Researcher: This site on an immunity 53 family protein from Alteromonadales mixes greasy and charged side chains on its strands, with acidic loops alongside. How does a nanobody cover the greasy parts without stranding charges away from water?

The target is: MSNIVEIQEWFLSQCDEDWEHSYGIKIETLDNPGWRIEIDLSETLLENAVFEPVQLDYESDNNWLTCFVEDNKFKCACGPTMLDKGFELFLKWSKGI

The starting nanobody is: EVQLQASGGGLVQPGGSLRLSCAASGINFFRYAMSWYRQAPGKQREVVATIYLGGRTNYQDSVEGRFTISRDMAKNTVYLQMNSLKPEDTAVYFCNAEDELDDDREYWGQGTQVTVSS

Computed backbone of the complex, before any changes:
Amino acid sequence: MSNIVEIQEWFLSQCDEDWEHSYGIKIETLDNPGWRIEIDLSETLLENAVFEPVQLDYESDNNWLTCFVEDNKFKCACGPTMLDKGFELFLKWSKGI
Amino acid sequence: EVQLQASGGGLVQPGGSLRLSCAASGINFFRYAMSWYRQAPGKQREVVATIYLGGRTNYQDSVEGRFTISRDMAKNTVYLQMNSLKPEDTAVYFCNAEDELDDDREYWGQGTQVTVSS
């Protein structure tokens, strides 16, 4: 199953006619270049879960990533080719809880 | 707490070299883009060089090929190597950290004076 399909399924699983009106997922480009992911964790099973910060650097302008949890959000910044890896790290964490 | 301390400025003759240092505490280089800015008398502060989270660099056209921004992850320090200095490089140089995951957060160091004069 692709990570994008699993992200969609995770998002749908949070939707209870309330959560999705206040919270959500944001995916934006960065002029680094790269991507930024923000996933709201408030009122989800992940709200108080511990995430060990991840930094990946493959010594390439395209292949870098940083992820951490702050302010009840999963936050990821990454190079242009690393968006799927950012989703993978979130999904792995969410399933290990 | 984020703190930036710039140093290494001074008086140098045209054609000379200087290396500026910016010691950063409370900074994770995998989150903050680091920049050097400068401000000459009577001019607006301008970006000189930036090093991004993945190590990509960008330079103002007037310094490209002469200045090199770098970072030492172990010492949490950003450098600006300035070669082939010209009188027009005379300015106060500032270190800046910009949070790439929160656009509201930006931190500035104290300036260090660079003077290029014979």
């Amino acid at each position: 199953m692709s990570n994008i399909v699993e992200i969609q399924e995770w998002f749908l699983s949070q939707c209870d006619e309330d959560w999705e009106h206040s919270y959500g997922i944001k995916i934006e480009t960065l002029d680094n270049p790269g991507w930024r992911i923000e996933i709201d964790l408030s009122e989800t099973l992940l709200e108080n879960a511990v995430f060990e910060p991840v930094q990946l650097d493959y010594e390439s302008d395209n292949n870098w990533l940083t992820c951490f949890v702050e302010d009840n959000k999963f936050k990821c910044a990454c190079g242009p080719t690393m968006l799927d890896k950012g989703f993978e790290l979130f999904l792995k964490w969410s399933k290990g809880i | 707490e984020v703190q930036l301390q710039a140093s290494g400025g001074g008086l140098v003759q045209p054609g000379g070299s200087l290396r500026l240092s910016c010691a950063a505490s409370g900074i994770n280089f995998f989150r903050y883009a680091m920049s050097w800015y400068r401000q000459a008398p009577g001019k607006q502060r301008e970006v000189v060089a930036t090093i991004y989270l993945g190590g990509r660099t960008n330079y103002q056209d007037s310094v490209e090929g002469r200045f090199t921004i770098s970072r030492d992850m172990a010492k949490n320090t950003v450098y600006l190597q300035m070669n082939s200095l010209k009188p027009e490089d005379t300015a106060v140089y500032f270190c800046n950290a910009e949070d790439e995951l929160d656009d509201d957060r930006e931190y500035w160091g104290q300036g260090t004076q660079v003077t290029v004069s014979s």

Modeller: Every structure and binding outcome here comes from computational prediction, with no experimental measurement. Numbering runs sequentially along each chain, without an antibody scheme. Each mutant is compared with the template, meaning the best design so far, and mutations are always in the binder.

Researcher: Take F30P with G54A. F30, in CDR1, rests on target Q55 and makes a backbone hydrogen bond to target T66. G54, in CDR2, grazes target S60 and W64.

Modeller: The pair is predicted to be very harmful, leaving no reliable binding position. Proline lacks a backbone NH and alanine restricts the shapes open to glycine, so either could distort its loop.

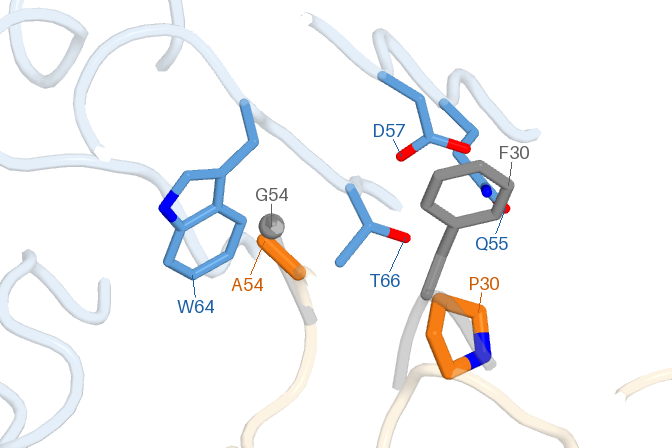
F30P and G54A near target Q55, W64 and T66, with old side chains gray, new ones orange and target residues blue. Here and below, any dashes link polar atoms that lie close in one sampled model; a bond that most other predictions lack is treated as absent in the text.

Researcher: What about Y52A and L53G? In CDR2, Y52 lies against target N32 and L53 against target W64.

Modeller: That mutant is also predicted to be very harmful, and its placement is uncertain. Trimming both side chains probably removes much of the surface CDR2 offers the target.

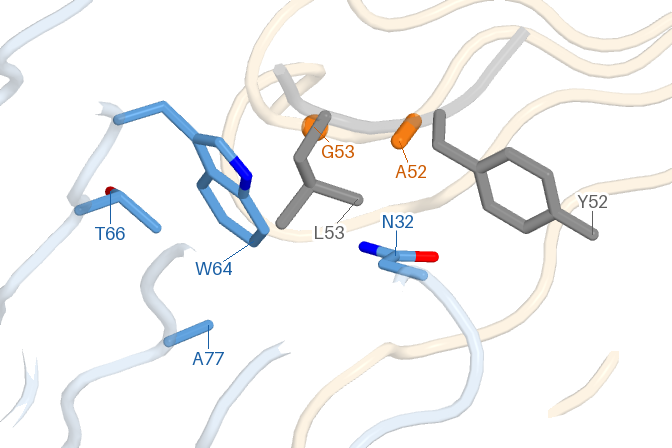
Y52A and L53G with target N32 and W64.

Researcher: Suppose F30L replaces the ring on target Q55, while G54Y goes in beside target W64.

Modeller: The prediction is harmful, with no dependable arrangement of the complex. Tyrosine may crowd the space glycine left open, though leucine could share the blame.

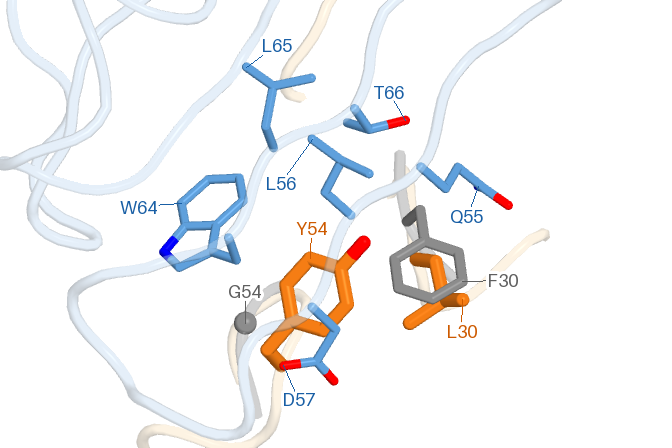
F30L and G54Y with target Q55, D57, W64 and T66.

Researcher: And F30P with R31P? Next to F30's contacts with target Q55 and T66, R31 leans on target F68 and forms a salt bridge with E70, close to the target's positive K75.

Modeller: These are predicted to be harmful, and the binder finds no convincing position. Consecutive prolines would stiffen CDR1 and remove arginine's charge pairing. The template is still the starting design.

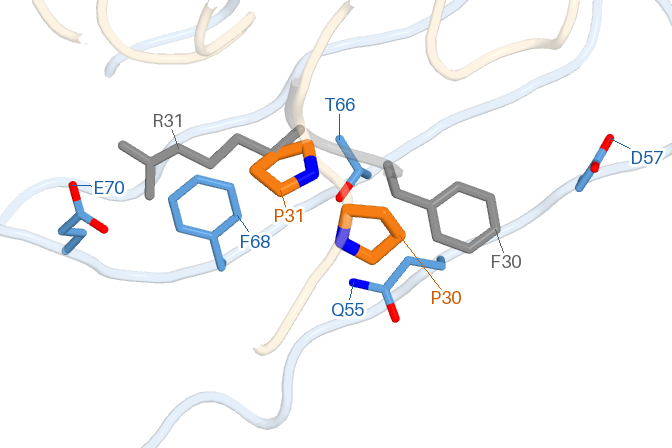
F30P and R31P, laid onto the earlier pose, with target Q55, T66, F68 and E70.

Researcher: How about R31S with L101F? R31 sits by target F68, E70 and K75, and L101, in CDR3, covers target R36, F68 and A77.

Modeller: This mutant is predicted to be helpful and becomes the template. F101 keeps leucine's partners and extends to target E38, K75 and C76, so the broader ring seems to fill this strand surface better. S31 still touches F68, while binder R105 takes over the E70 salt bridge and adds one to target D71, though it too lies near K75. Binder E100 loses a hydrogen bond to target N32, and binder D103 its salt bridge to R36. Neither mutation can be credited alone.

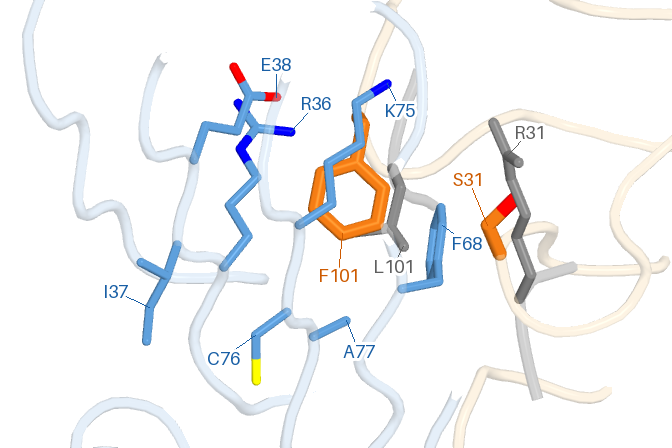
R31S and L101F with target R36, E38, F68, K75, C76 and A77.

Researcher: Next are Y52H and L53G, at the residues resting on target N32 and W64, respectively.

Modeller: Together they are predicted to be harmful. H52 stays against N32 and hydrogen bonds to it, but G53 has no lasting contact and the binder shifts. The new bond apparently cannot make up for losing leucine's cover of the tryptophan.

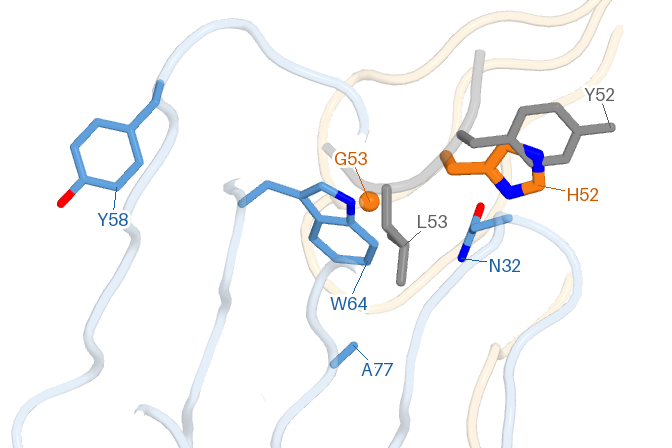
Y52H and L53G with target N32, Y58 and W64.

Researcher: What of F30L with L53Y? F30 now lies against target Q55, Y58 and T66, and L53 against target W64.

Modeller: This is predicted to be very harmful, with no trustworthy complex to inspect. Tyrosine may be too bulky beside W64, but its effect cannot be separated from the change at 30.

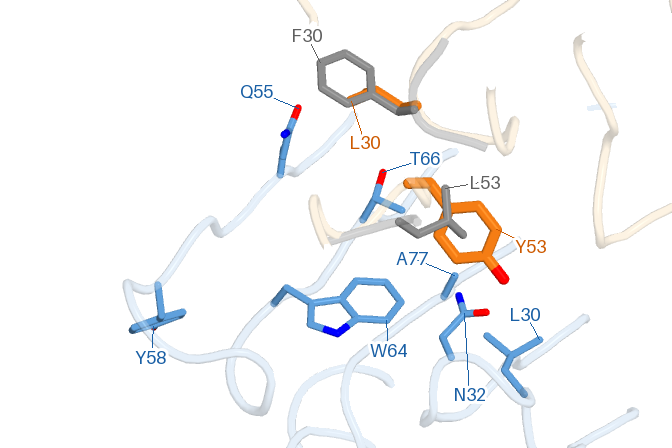
F30L and L53Y with target Q55, Y58, W64 and T66.

Researcher: Consider A33T in CDR1 and E98K in CDR3. Neither original residue consistently touches the target.

Modeller: They are predicted to be helpful, and both enter the template. The new residues make no lasting contact either, and binder R56 loses its packing against target N32, so contacts do not explain the gain. A more positive binder might suit this acidic target, or the loops might be better supported.

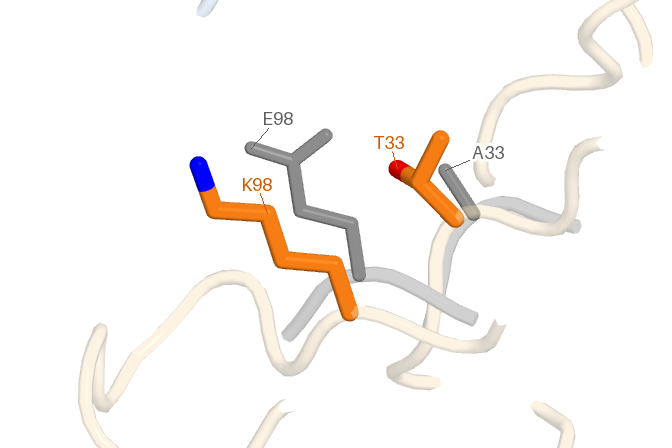
A33T and E98K, with no target residue close enough to draw.

Researcher: Now F30L with Y52I. In this template F30 touches target Q55 and Y58, with a backbone hydrogen bond to Y58, and Y52 meets target N32.

Modeller: The combination is predicted to be harmful. L30 touches Q55 and T66 but lets go of Y58, while I52 remains on N32. The lost Y58 contacts may matter, or isoleucine may cover asparagine less well than a flat ring.

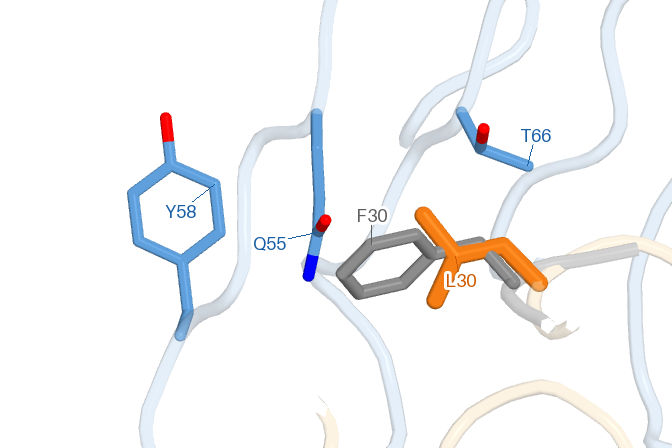
F30L with target Q55, Y58 and T66.

Researcher: What happens with G54Q and R56H? G54 skims target Y58, E59, S60 and W64, and R56 only brushes target N32 and P33.

Modeller: They are predicted to be harmful. Q54 hydrogen bonds to N32 and lies against it and W64, H56 touches and hydrogen bonds to target D61, and binder F30 gains target T66. However, binder Y52 leaves N32 and binder R105 loses target E70. The new contacts seem to displace more useful ones.

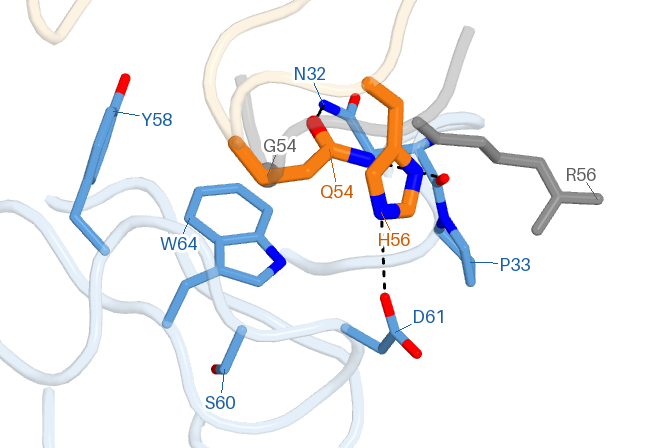
G54Q and R56H with target N32, P33, D61 and W64.

Researcher: And G54L with G55R? G54 has those light contacts around target W64, while G55 has no regular partner.

Modeller: Here too the prediction is harmful. L54 settles on W64, R55 forms a salt bridge with target D57 and rests on E59, and binder R56 regains target N32. These favorable-looking contacts do not explain the result. Perhaps the turn needs its glycines for their backbone freedom.

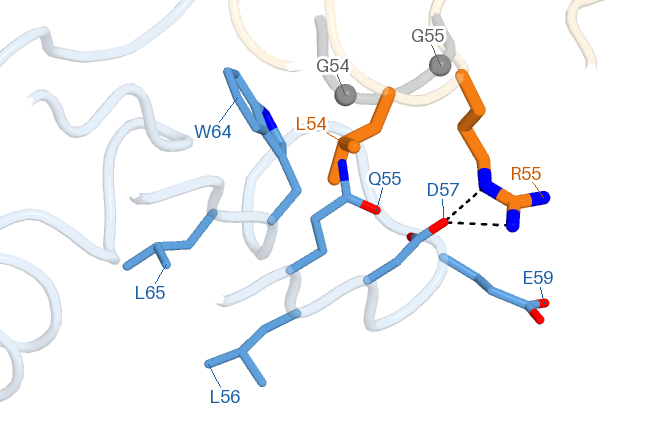
G54L and G55R with target D57, E59 and W64, the old binder laid onto the new pose.

Researcher: Take N28D and R56P. N28, in CDR1, is just within reach of target F68, and R56 of target N32 and P33.

Modeller: This mutant is predicted to be harmful. D28 makes no lasting contact, and P56 lies against target D61. Adding an acid and removing a base plausibly works against binding to an acidic surface, and proline may also constrain CDR2.

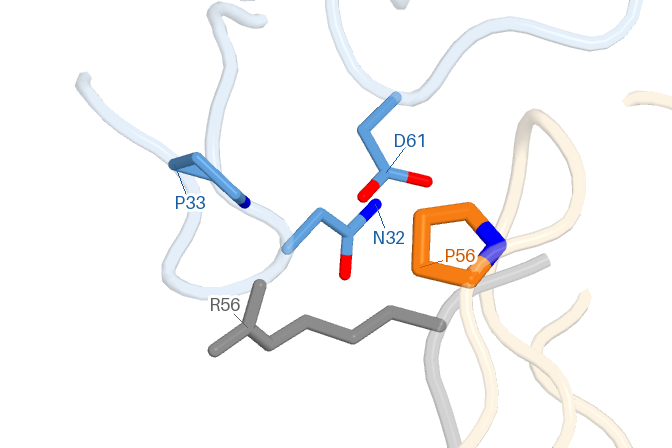
R56P with target N32, P33 and D61.

Researcher: What about N28Y with F101Q? N28 grazes target F68, while F101 spans target R36, E38, F68, K75, C76 and A77.

Modeller: That pair is predicted to be very harmful, and no clear binding position emerges. Polar glutamine is probably a poor substitute for the ring on that patch, although Y28 may contribute.

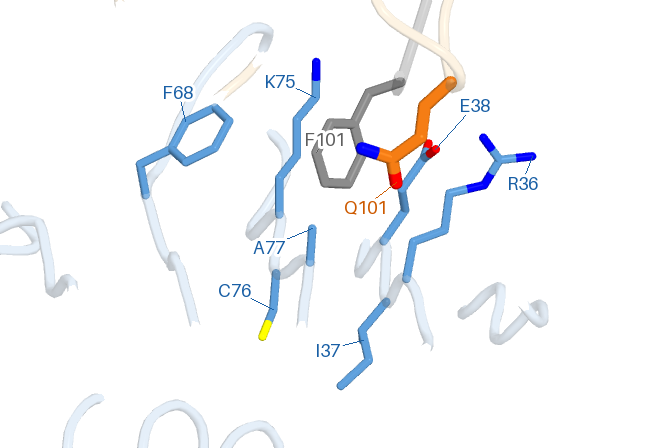
F101Q, laid onto the earlier pose, with target R36, F68, K75 and A77.

Researcher: How do E100Y and F101Y fare? E100 makes a backbone hydrogen bond to target R36, beside the strand patch under F101.

Modeller: They are predicted to be very harmful, leaving the placement unresolved. The added hydroxyl at 101 might be buried without a partner, or the ring at 100 might crowd the loop.

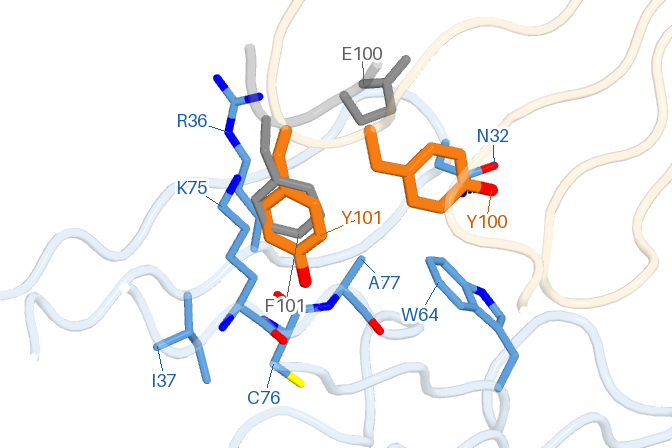
E100Y and F101Y with target N32, R36, K75 and A77.

Researcher: Then E100D and F101K, again at the backbone link to target R36 and the ring over target F68 and A77?

Modeller: The predicted effect is very harmful, and the binder moves. K101 leaves the patch for a salt bridge with target D31 and a hydrogen bond to the backbone of target T29. D100 touches target L30 and D31 and bonds to D31's backbone, bringing like charges together. Binder D99 pairs with R36, but binder Y52 and R105 lose target N32 and E70. Scattered polar contacts seem a poor exchange for the ring's packing.

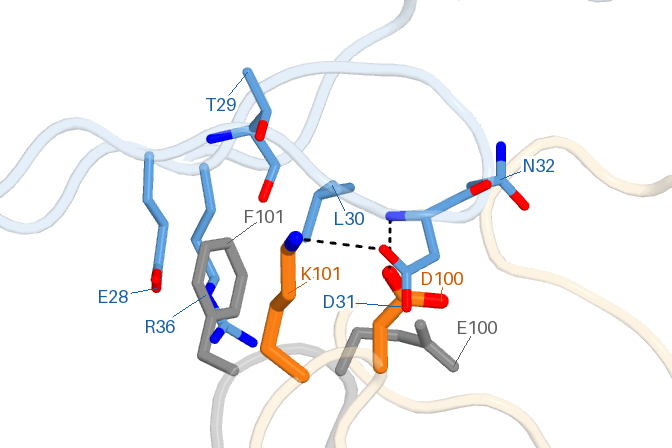
E100D and F101K with target T29, L30, D31 and R36, the old binder laid onto the new pose.

Researcher: And L53Y with F101R? L53 rests on target W64 with a backbone hydrogen bond to target Y58, and F101 covers the strand patch.

Modeller: This is predicted to be very harmful, with no credible arrangement. Arginine would bring positive charge beside target R36 and K75, and tyrosine may crowd W64.

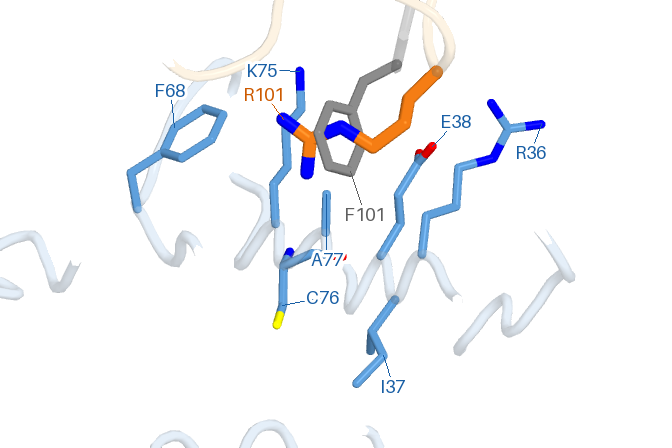
F101R, laid onto the earlier pose, with target R36, E38, F68 and K75.

Researcher: What about F30V with E100V? F30 touches target Q55 and Y58 and bonds to Y58 through its backbone, as E100 does to target R36.

Modeller: These are predicted to be helpful, and both join the template. The valines keep those backbone bonds, though the ring's packing is gone. Binder L53 gains a backbone hydrogen bond to target N32, and binder R56 settles on target P33. Branched valine may steady the loops, and removing another acid may suit the target, but the contributions are not separated.

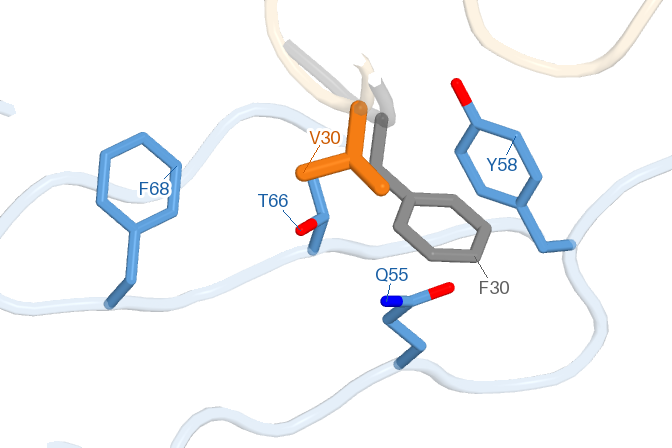
F30V with target Q55, Y58, T66 and F68.

Researcher: Which design comes out best overall?

Modeller: That last mutant, carrying F30V, R31S, A33T, E98K, E100V and L101F. It is predicted to be far better than the start, with a moderately confident interface.

Its sequence is: EVQLQASGGGLVQPGGSLRLSCAASGINFVSYTMSWYRQAPGKQREVVATIYLGGRTNYQDSVEGRFTISRDMAKNTVYLQMNSLKPEDTAVYFCNAKDVFDDDREYWGQGTQVTVSS

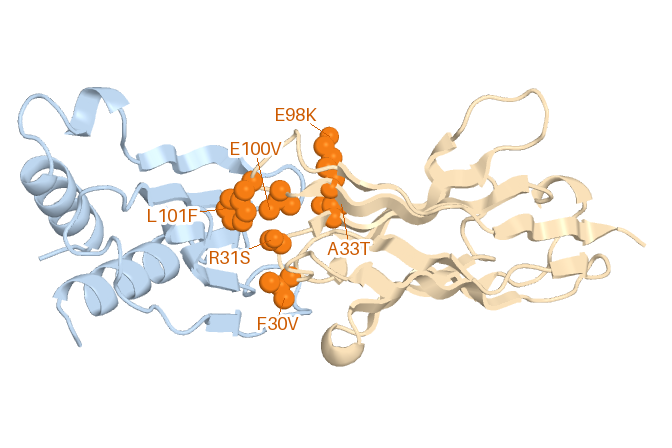
The final complex, target pale blue and binder pale orange, with side chains that differ from the start as orange spheres.

Researcher: So what does this target want from a binder?

Modeller: The predictions favor a nonpolar ring at binder 101, over the patch around target R36, F68 and A77. In CDR2 they favor Y52 on target N32, leucine at 53 on W64, and R56 by N32 and P33. Binder 30 and 100 hold target Y58 and R36 through backbone bonds, and valine serves at both, while a small serine at 31 suffices against F68. Binder arginines meet the acidic rim, R105 at target E70 and D71, and framework R71 at target E59. Framework M73 adds packing on Y58.

The predictions disfavor polar or charged residues at 101, glycine or tyrosine at 53, replacing G54, and prolines at 30, 31 or 56. Because every mutation came paired, these preferences remain inferences. Extra hydrogen bonds and salt bridges are no guarantee of better predicted binding, especially when existing packing is given up for them.